How can a small protein hold on to a surface where aromatic rings, charged side chains and backbone polar groups lie side by side? Covering nonpolar surface is generally favorable, but any polar group that loses its water needs a new partner. This site on a MaoC-like domain protein poses that problem to a 75-residue minibinder.

The target sequence is: MTSPGLHVANPDGFWLDDLAVGMRFHSPVVLLREEDIIAFAEQFDPQTFHLSVTAARDSFFAGLAASGWHTAALSMKLLAQALPLATGIIGKGVEIEWPSPTRPNDELGVVARIDTITPSKSRPGRGSITVGYQTLNQNGDIRQRARITLIGWRRDVGAQAAAPGAESGEKAIKRGESR

The starting binder, our first working design, is: GLKLLSSVDVNENTLLLVVEDKNGKRYRVKVEGEDVEEIGAIAKEAASPGAPDDYFQLASDITVKIGGKEFPIIL

Predicted structure:
């Protein structure tokens, strides 16, 4: 049985059968500015050491640091750019470490490696992909080390499900695509 | 030009670059063999914040120009 209508977020992206264990994906590098750190913290993690340079100086971080959740959000953006899966990034779970504080003026990039690919036994054409990824600044400091489990589909299953007018198996049948 | 979204080390002899035009259309560009080192270095430069937008240009419907050479768009 095919799954409900499969959305193709990136038509020119990678399908499960395009991936191999050991492939490494490198994102572009973005500059993280102090005002970006403060703005994120005000909304999502309002700790004084993420909001005030003065308060941060005397803190555990010994200077202003981005929230770990900010580093994680930016890392996800970079991962999505580096690894444009055809069906988008659909995560089942993630493990995150922050080995060092992210600082104003860090130039951050992600390197992602395909660690495992596990075909689903019960859902043909679908599989789980574990991806290890690190976020590094311009000096090679690791700001985040993470591993995420993603869902992917083979091209033939995704292409059939994404056919014009076909949103799901039920809709494809009703729209007269092959009887 | 085209914006670099991803540089992919497929194996020791194969580099893929994912590049994007102003309309958001993405192109997968294959680089093999002797060109991998040179084009990989160009990709690292192009990945930097504020890098110029002239590292990658569509040369035709099926090729991208990088470093004076043309490489195939695949998929």
């Amino acid at each position: 049985m095919t799954s409900p209508g499969l959305h193709v977020a990136n038509p020119d992206g990678f399908w499960l059968d395009d991936l191999a264990v050991g492939m490494r994906f490198h994102s572009p590098v973005v500059l993280l500015r102090e005002e970006d750190i403060i703005a994120f913290a005000e909304q999502f993690d309002p700790q004084t050491f993420h909001l005030s340079v003065t308060a941060a100086r005397d803190s555990f971080f010994a200077g202003l640091a981005a929230s770990g959740w900010h580093t994680a959000a930016l890392s996800m953006k970079l991962l999505a750019q580096a690894l444009p899966l055809a069906t988008g990034i659909i995560g089942k779970g993630v493990e995150i470490e922050w080995p060092s504080p992210t600082r104003p003026n860090d130039e951050l990039g992600v390197v992602a490696r395909i660690d495992t690919i596990t075909p689903s036994k019960s859902r043909p054409g679908r599989g789980s992909i574990t991806v290890g990824y690190q976020t590094l600044n311009q000096n090679g400091d690791i700001r985040q080390r993470a591993r995420i489990t993603l869902i992917g589909w083979r091209r033939d299953v995704g292409a059939q499900a994404a056919a014009p007018g076909a949103e799901s198996g039920e809709k494809a049948i009703k729209r007269g695509e092959s009887r | 030009g085209l914006k670099l979204l991803s540089s992919v080390d497929v194996n020791e002899n194969t580099l893929l670059l994912v590049v994007e035009d102003k309309n958001g259309k993405r192109y997968r560009v294959k680089v093999e063999g002797e060109d991998v080192e040179e084009i990989g270095a160009i990709a690292k430069e192009a990945a930097s914040p504020g890098a110029p937008d002239d590292y990658f240009q569509l040369a035709s419907d099926i090729t991208v120009k990088i470093g004076g050479k043309e490489f195939p768009i695949i998929l």

All structures and binding outcomes here are computer predictions, not measurements.

Binder Val8, in the first strand, rests against target Phe25, while Ala47, in the helix, shares a backbone hydrogen bond with target Val29. What follows from Val8Tyr/Ala47Lys? The pair is expected to hurt badly, and no reliable binding arrangement emerges. The bulky tyrosine may crowd the interface, though this variant cannot separate the edits.

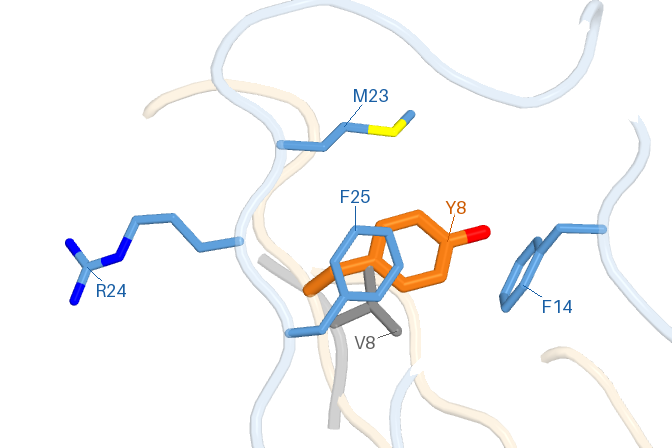
Val8Tyr near target Phe14 and Phe25, with the old side chain gray, the new one orange and target residues blue. In every panel, a dashed line is a polar contact in that particular model; the text counts only contacts that most of the models share.

What about Leu75Asn, at the binder's tail, where leucine only grazes target Arg155? This edit is expected to help, and it enters the working design. The asparagine finds no lasting partner at this stage, so contacts do not explain the gain.

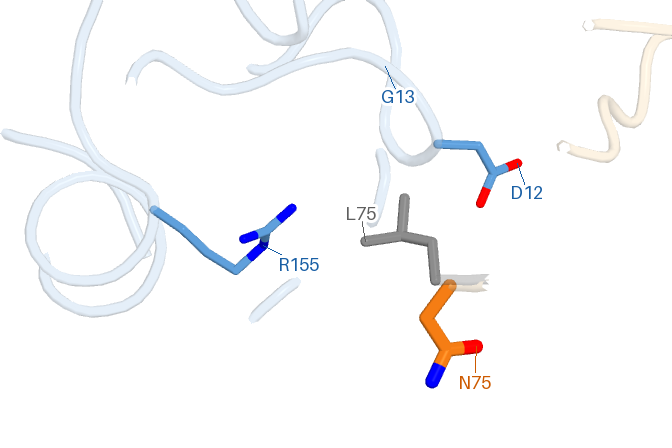
Leu75Asn with target Asp12, Gly13 and Arg155.

In the first strand, Asp9 pairs its backbone with target Arg24 and hydrogen-bonds to target His26. How does Asp9Gly fare? It is expected to hurt severely. The binder cannot be placed with confidence, perhaps because glycine both removes the side chain and loosens the strand.

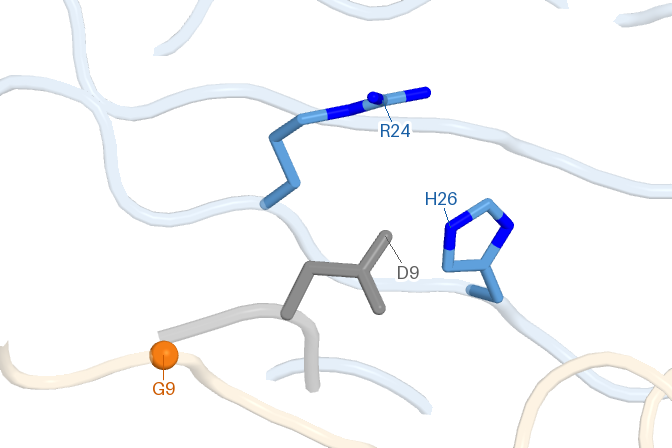
Asp9Gly beside target Arg24 and His26.

Loop residue Pro49 lies against target Val29, Val30 and Glu107. Does Pro49Asn matter? Predicted binding is about unchanged, and proline stays. Asparagine makes no stable contact, but binder Ala47 now meets target Pro28 and binder Asn75 meets target Asp12, which may compensate.

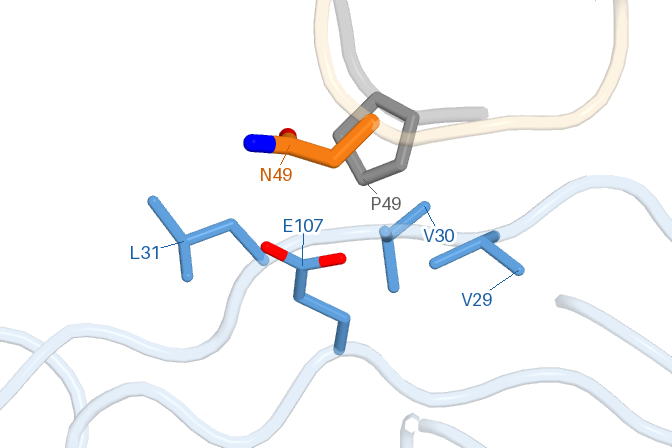
Pro49Asn with target Val29, Val30 and Glu107.

From the third strand, Arg28 hydrogen-bonds to the backbone of target Asp12 and Gly13, leans on target Phe14 and forms a salt bridge with target Asp18, all near the like-charged target Arg155. What does Arg28Asn do? It is expected to hurt greatly. The binder shifts, position 28 pairs with the backbone of target Ala9, and binder Arg26 loses its bond to target Asn10. A short, neutral side chain probably cannot span the old partners.

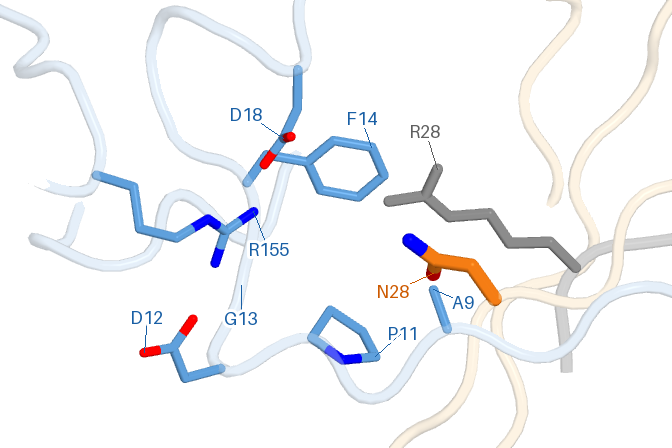
Arg28Asn among target Ala9, Asp12, Gly13, Phe14 and Asp18.

Asp9Glu/Asn13Asp alters the strand residue bonded to target Arg24 and His26, plus a loop residue with no regular partner. Where does that leave the design? The expected effect is neutral, and neither edit is kept. Glu9 retains both hydrogen bonds and adds packing and a salt bridge to target Arg24, while Asp13 stays unengaged. Extra contacts need not improve predicted binding.

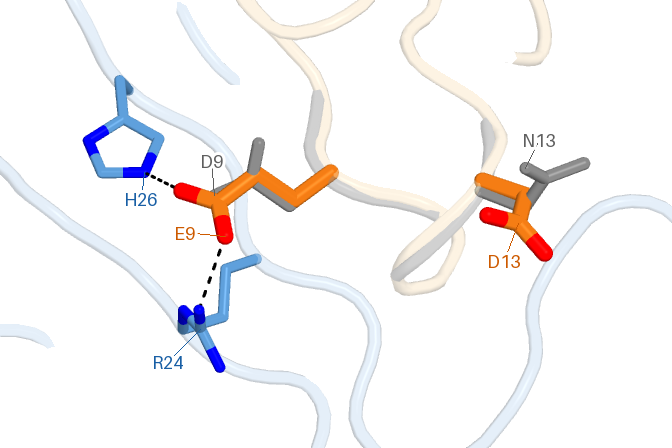
Asp9Glu/Asn13Asp with target Arg24 and His26.

How does the contact with target Phe25 respond to Val8Leu alone? The edit is expected to hurt sharply, leaving no dependable model of the complex. Together with the tyrosine variant, this suggests a snug space suited to valine, whose branching near the backbone also favors strands.

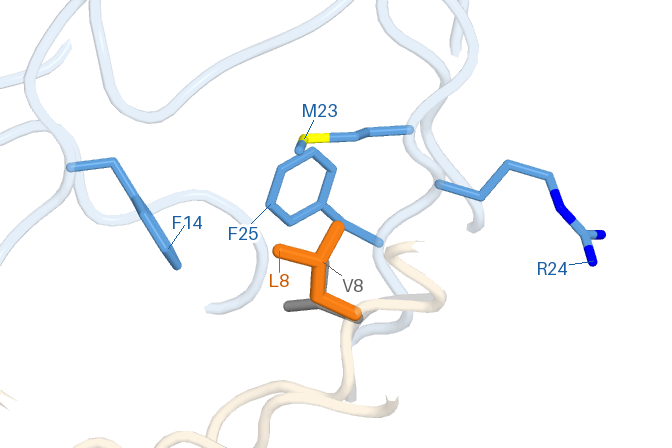
Val8Leu near target Phe14, Met23 and Phe25.

Farther along that strand, Val10 brushes target Met23. What comes of Val10Asn? It is expected to hurt, so valine remains. Asparagine sits more firmly against the methionine, but a polar amide is probably a poor match for that greasy neighbor.

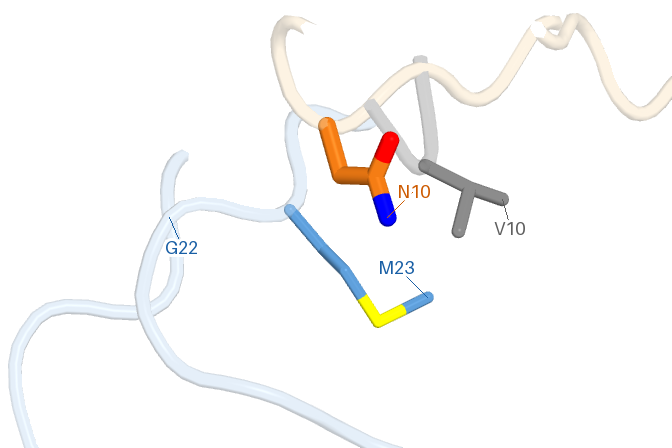
Val10Asn beside target Gly22 and Met23.

Arg26, in the third strand, hydrogen-bonds to target Asn10. What is the effect of Arg26Leu? This variant is expected to hurt a great deal. The binder repositions, leucine settles against target Asp12 and Pro84, and binder Arg28 loses its bond to target Gly13. A hydrophobic residue here may encourage a different, poorer fit.

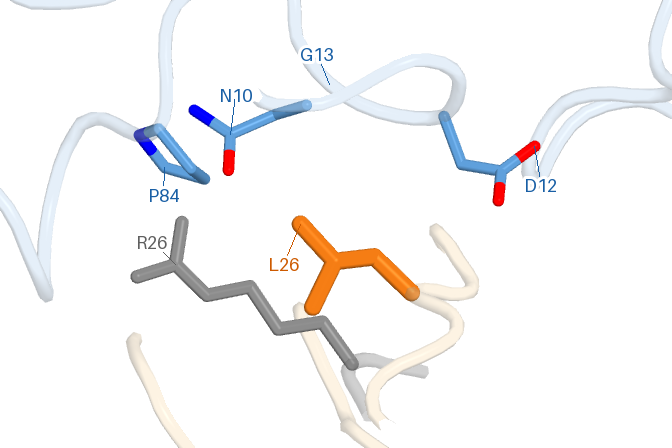
Arg26Leu with target Asn10, Asp12 and Pro84, the old binder laid onto the new pose.

Leu5, early in the first strand, lightly touches target His26, Ser27, Pro28, Gln81 and Ala82. Does moving its branch point, with Leu5Ile, change anything? It is expected to help and is carried forward. Isoleucine nestles against target Gln81, and its preference for strands may contribute. Binder Arg26 loses its bond to target Asn10, so that bond appears dispensable.

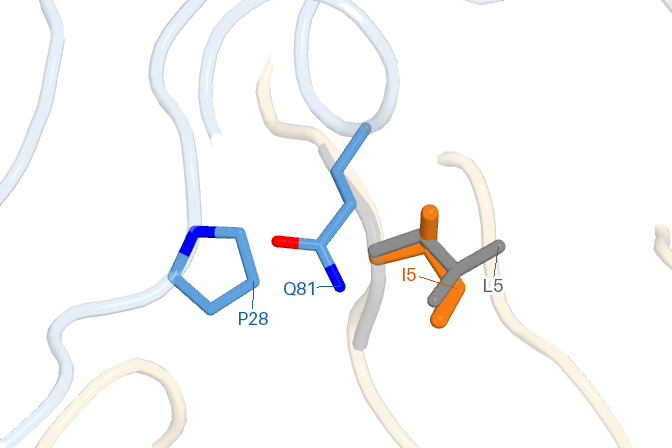
Leu5Ile with target Pro28 and Gln81.

In the second strand, Val18 contacts target Phe14. What does one more carbon, Val18Ile, bring? Essentially no change is expected, and the working design keeps valine. Isoleucine also reaches target Pro84, but binder Arg28 loses its salt bridge to target Asp18 and its proximity to target Arg155. These effects may cancel.

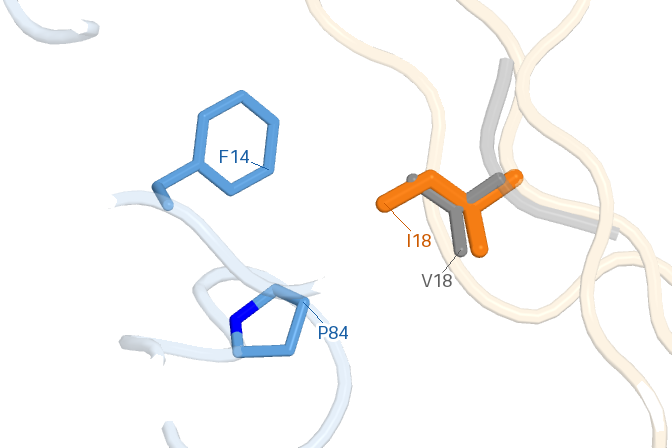
Val18Ile beside target Phe14 and Pro84.

Ser7 pairs backbone to backbone with target His26, while Arg26 now only skims target Asn10, Asp12 and Pro84. How does Ser7Glu/Arg26Pro turn out? Together the edits are expected to hurt heavily, and no convincing complex forms. Proline lacks the backbone NH used in strand pairing, but either edit could be responsible.

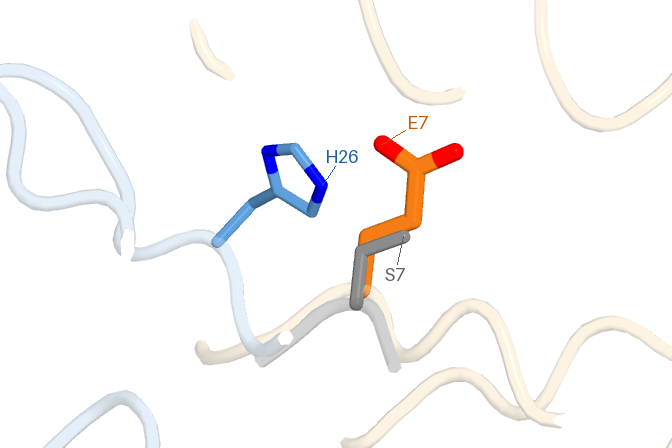
Ser7Glu next to target His26.

And what of Ser7Ile by itself, at that same backbone link to target His26? It is expected to hurt substantially. The hydrogen bond survives, yet the binder shifts, suggesting that the larger, nonpolar side chain suits the original arrangement poorly.

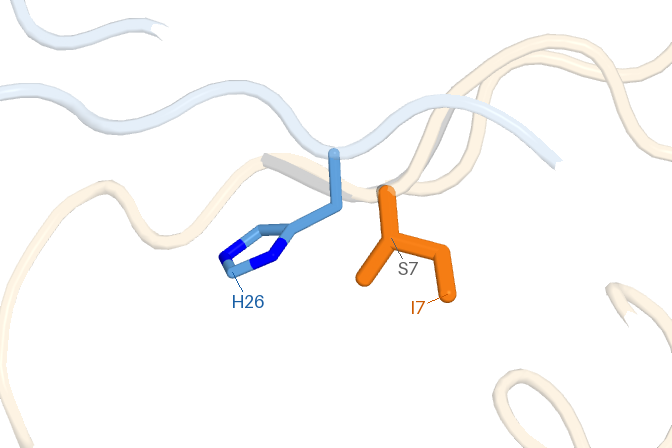
Ser7Ile next to target His26.

Arg28 engages target Asp12, Gly13, Phe14 and Asp18, and loop residue Ser48 just reaches target Val29. What happens with Arg28Lys/Ser48Gln? The combination is expected to help, and both edits join the working design. Lysine gives up the bond to target Asp12 but keeps the other partners and adds packing on target Gly13. Glutamine only grazes target Val29 and Glu107. Retaining a long, positive side chain probably preserves the fit, though neither edit can be credited alone.

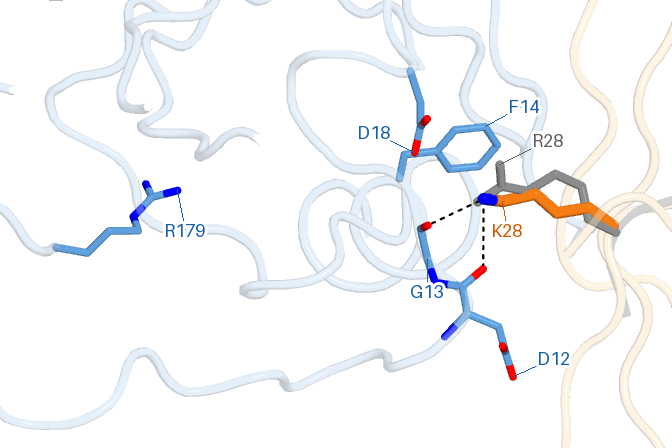
Arg28Lys among target Asp12, Gly13, Phe14 and Asp18.

Back at the proline lying against target Val29, Val30 and Glu107, how does Pro49Thr compare? It is expected to hurt. Threonine holds no lasting contact, but neither did the tolerated asparagine in an earlier working design, so lost packing is an incomplete explanation.

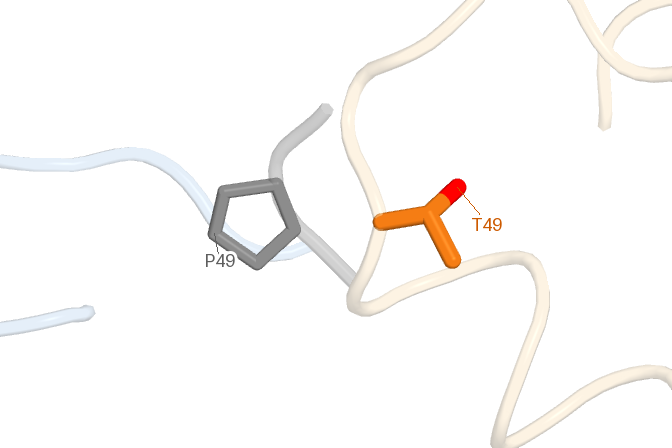
Pro49Thr, with the old binder laid onto the new pose.

With Arg26 in faint contact with target Asn10, Asp12 and Pro84, what does the charge reversal Arg26Glu do? The reversal is expected to hurt. Glutamate hydrogen-bonds to target Asn10, but binder Lys28 loses its salt bridge to target Asp18. A negative charge may be unwelcome near this acidic stretch.

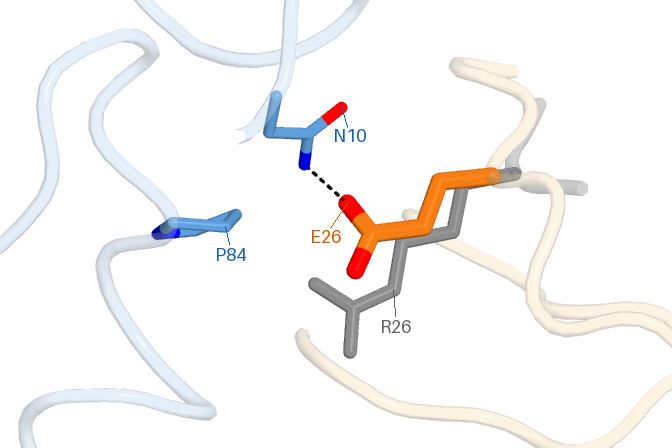
Arg26Glu with target Asn10 and Pro84.

What if the serine paired with target His26 takes the edit Ser7Leu? This is expected to hurt markedly. Leucine keeps the backbone bond and presses on the histidine, but the binder moves, parting Ile5 from target Gln81, and Ala47 and Pro49 from target Val29. As with isoleucine, bulk here seems to disturb the wider interface.

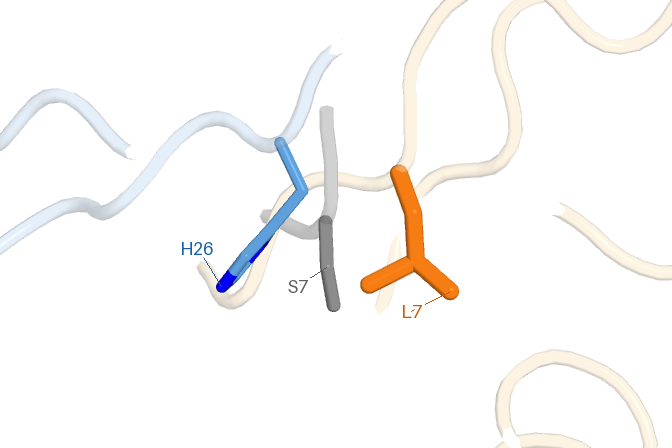
Ser7Leu near target His26, the old binder laid onto the new pose.

Ser6, in the first strand, sits against target Ala82 and hydrogen-bonds to its backbone. How does Ser6Glu fare? It is expected to hurt severely, with no trustworthy placement of the binder. Glutamate is probably too long for this spot and cannot donate a hydrogen bond as serine can.

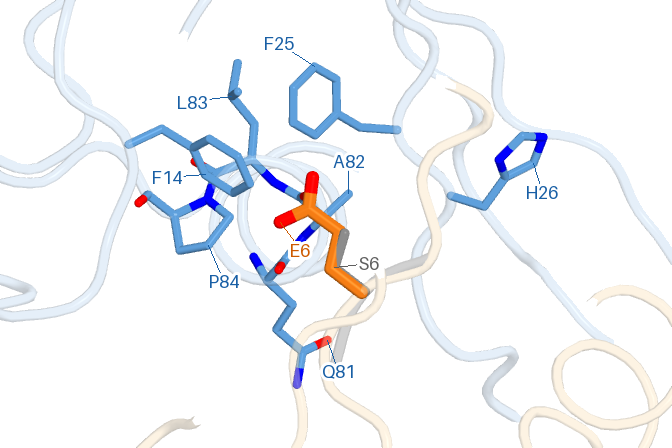
Ser6Glu near target Phe25, Gln81 and Ala82, the variant laid onto the earlier design's pose.

The best design overall carries Leu5Ile/Arg28Lys/Ser48Gln/Leu75Asn. Its interface is modelled with confidence, and its predicted binding is far better than that of the start.

Its sequence is: GLKLISSVDVNENTLLLVVEDKNGKRYKVKVEGEDVEEIGAIAKEAAQPGAPDDYFQLASDITVKIGGKEFPIIN

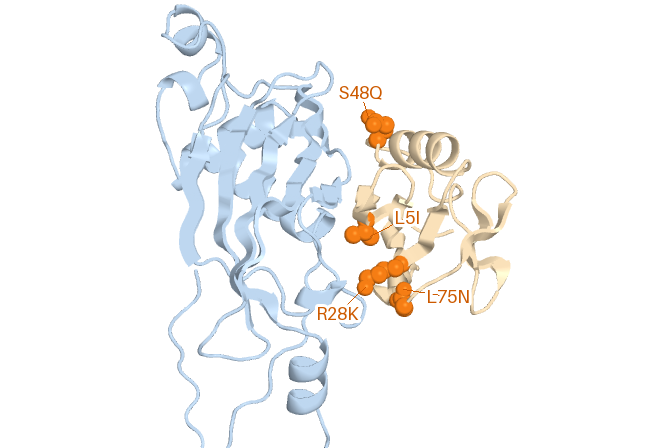
The whole final complex, with the target pale blue, the binder pale orange and side chains that differ from the start as orange spheres.

The predictions favor a binder whose first strand pairs with target Arg24 and His26 and carries closely fitted side chains: isoleucine at 5 against target Gln81, serine at 6 bonded to target Ala82, a small serine at 7, valine at 8 on target Phe25, aspartate or glutamate at 9, and valine at 10. Nearby, the binder's hydrophobic Leu16 and Val18 cover target Phe14, while a long, positive residue at 28 reaches target Gly13 and Asp18. At the margins, binder Ala47 and Pro49 meet target Val29, and the polar Asn75 bonds to target Asp12 in the final model. The predictions disfavor added bulk at binder positions 6 through 8, glycine at 9, asparagine at 10 or 28, leucine or glutamate at 26, and threonine at 49.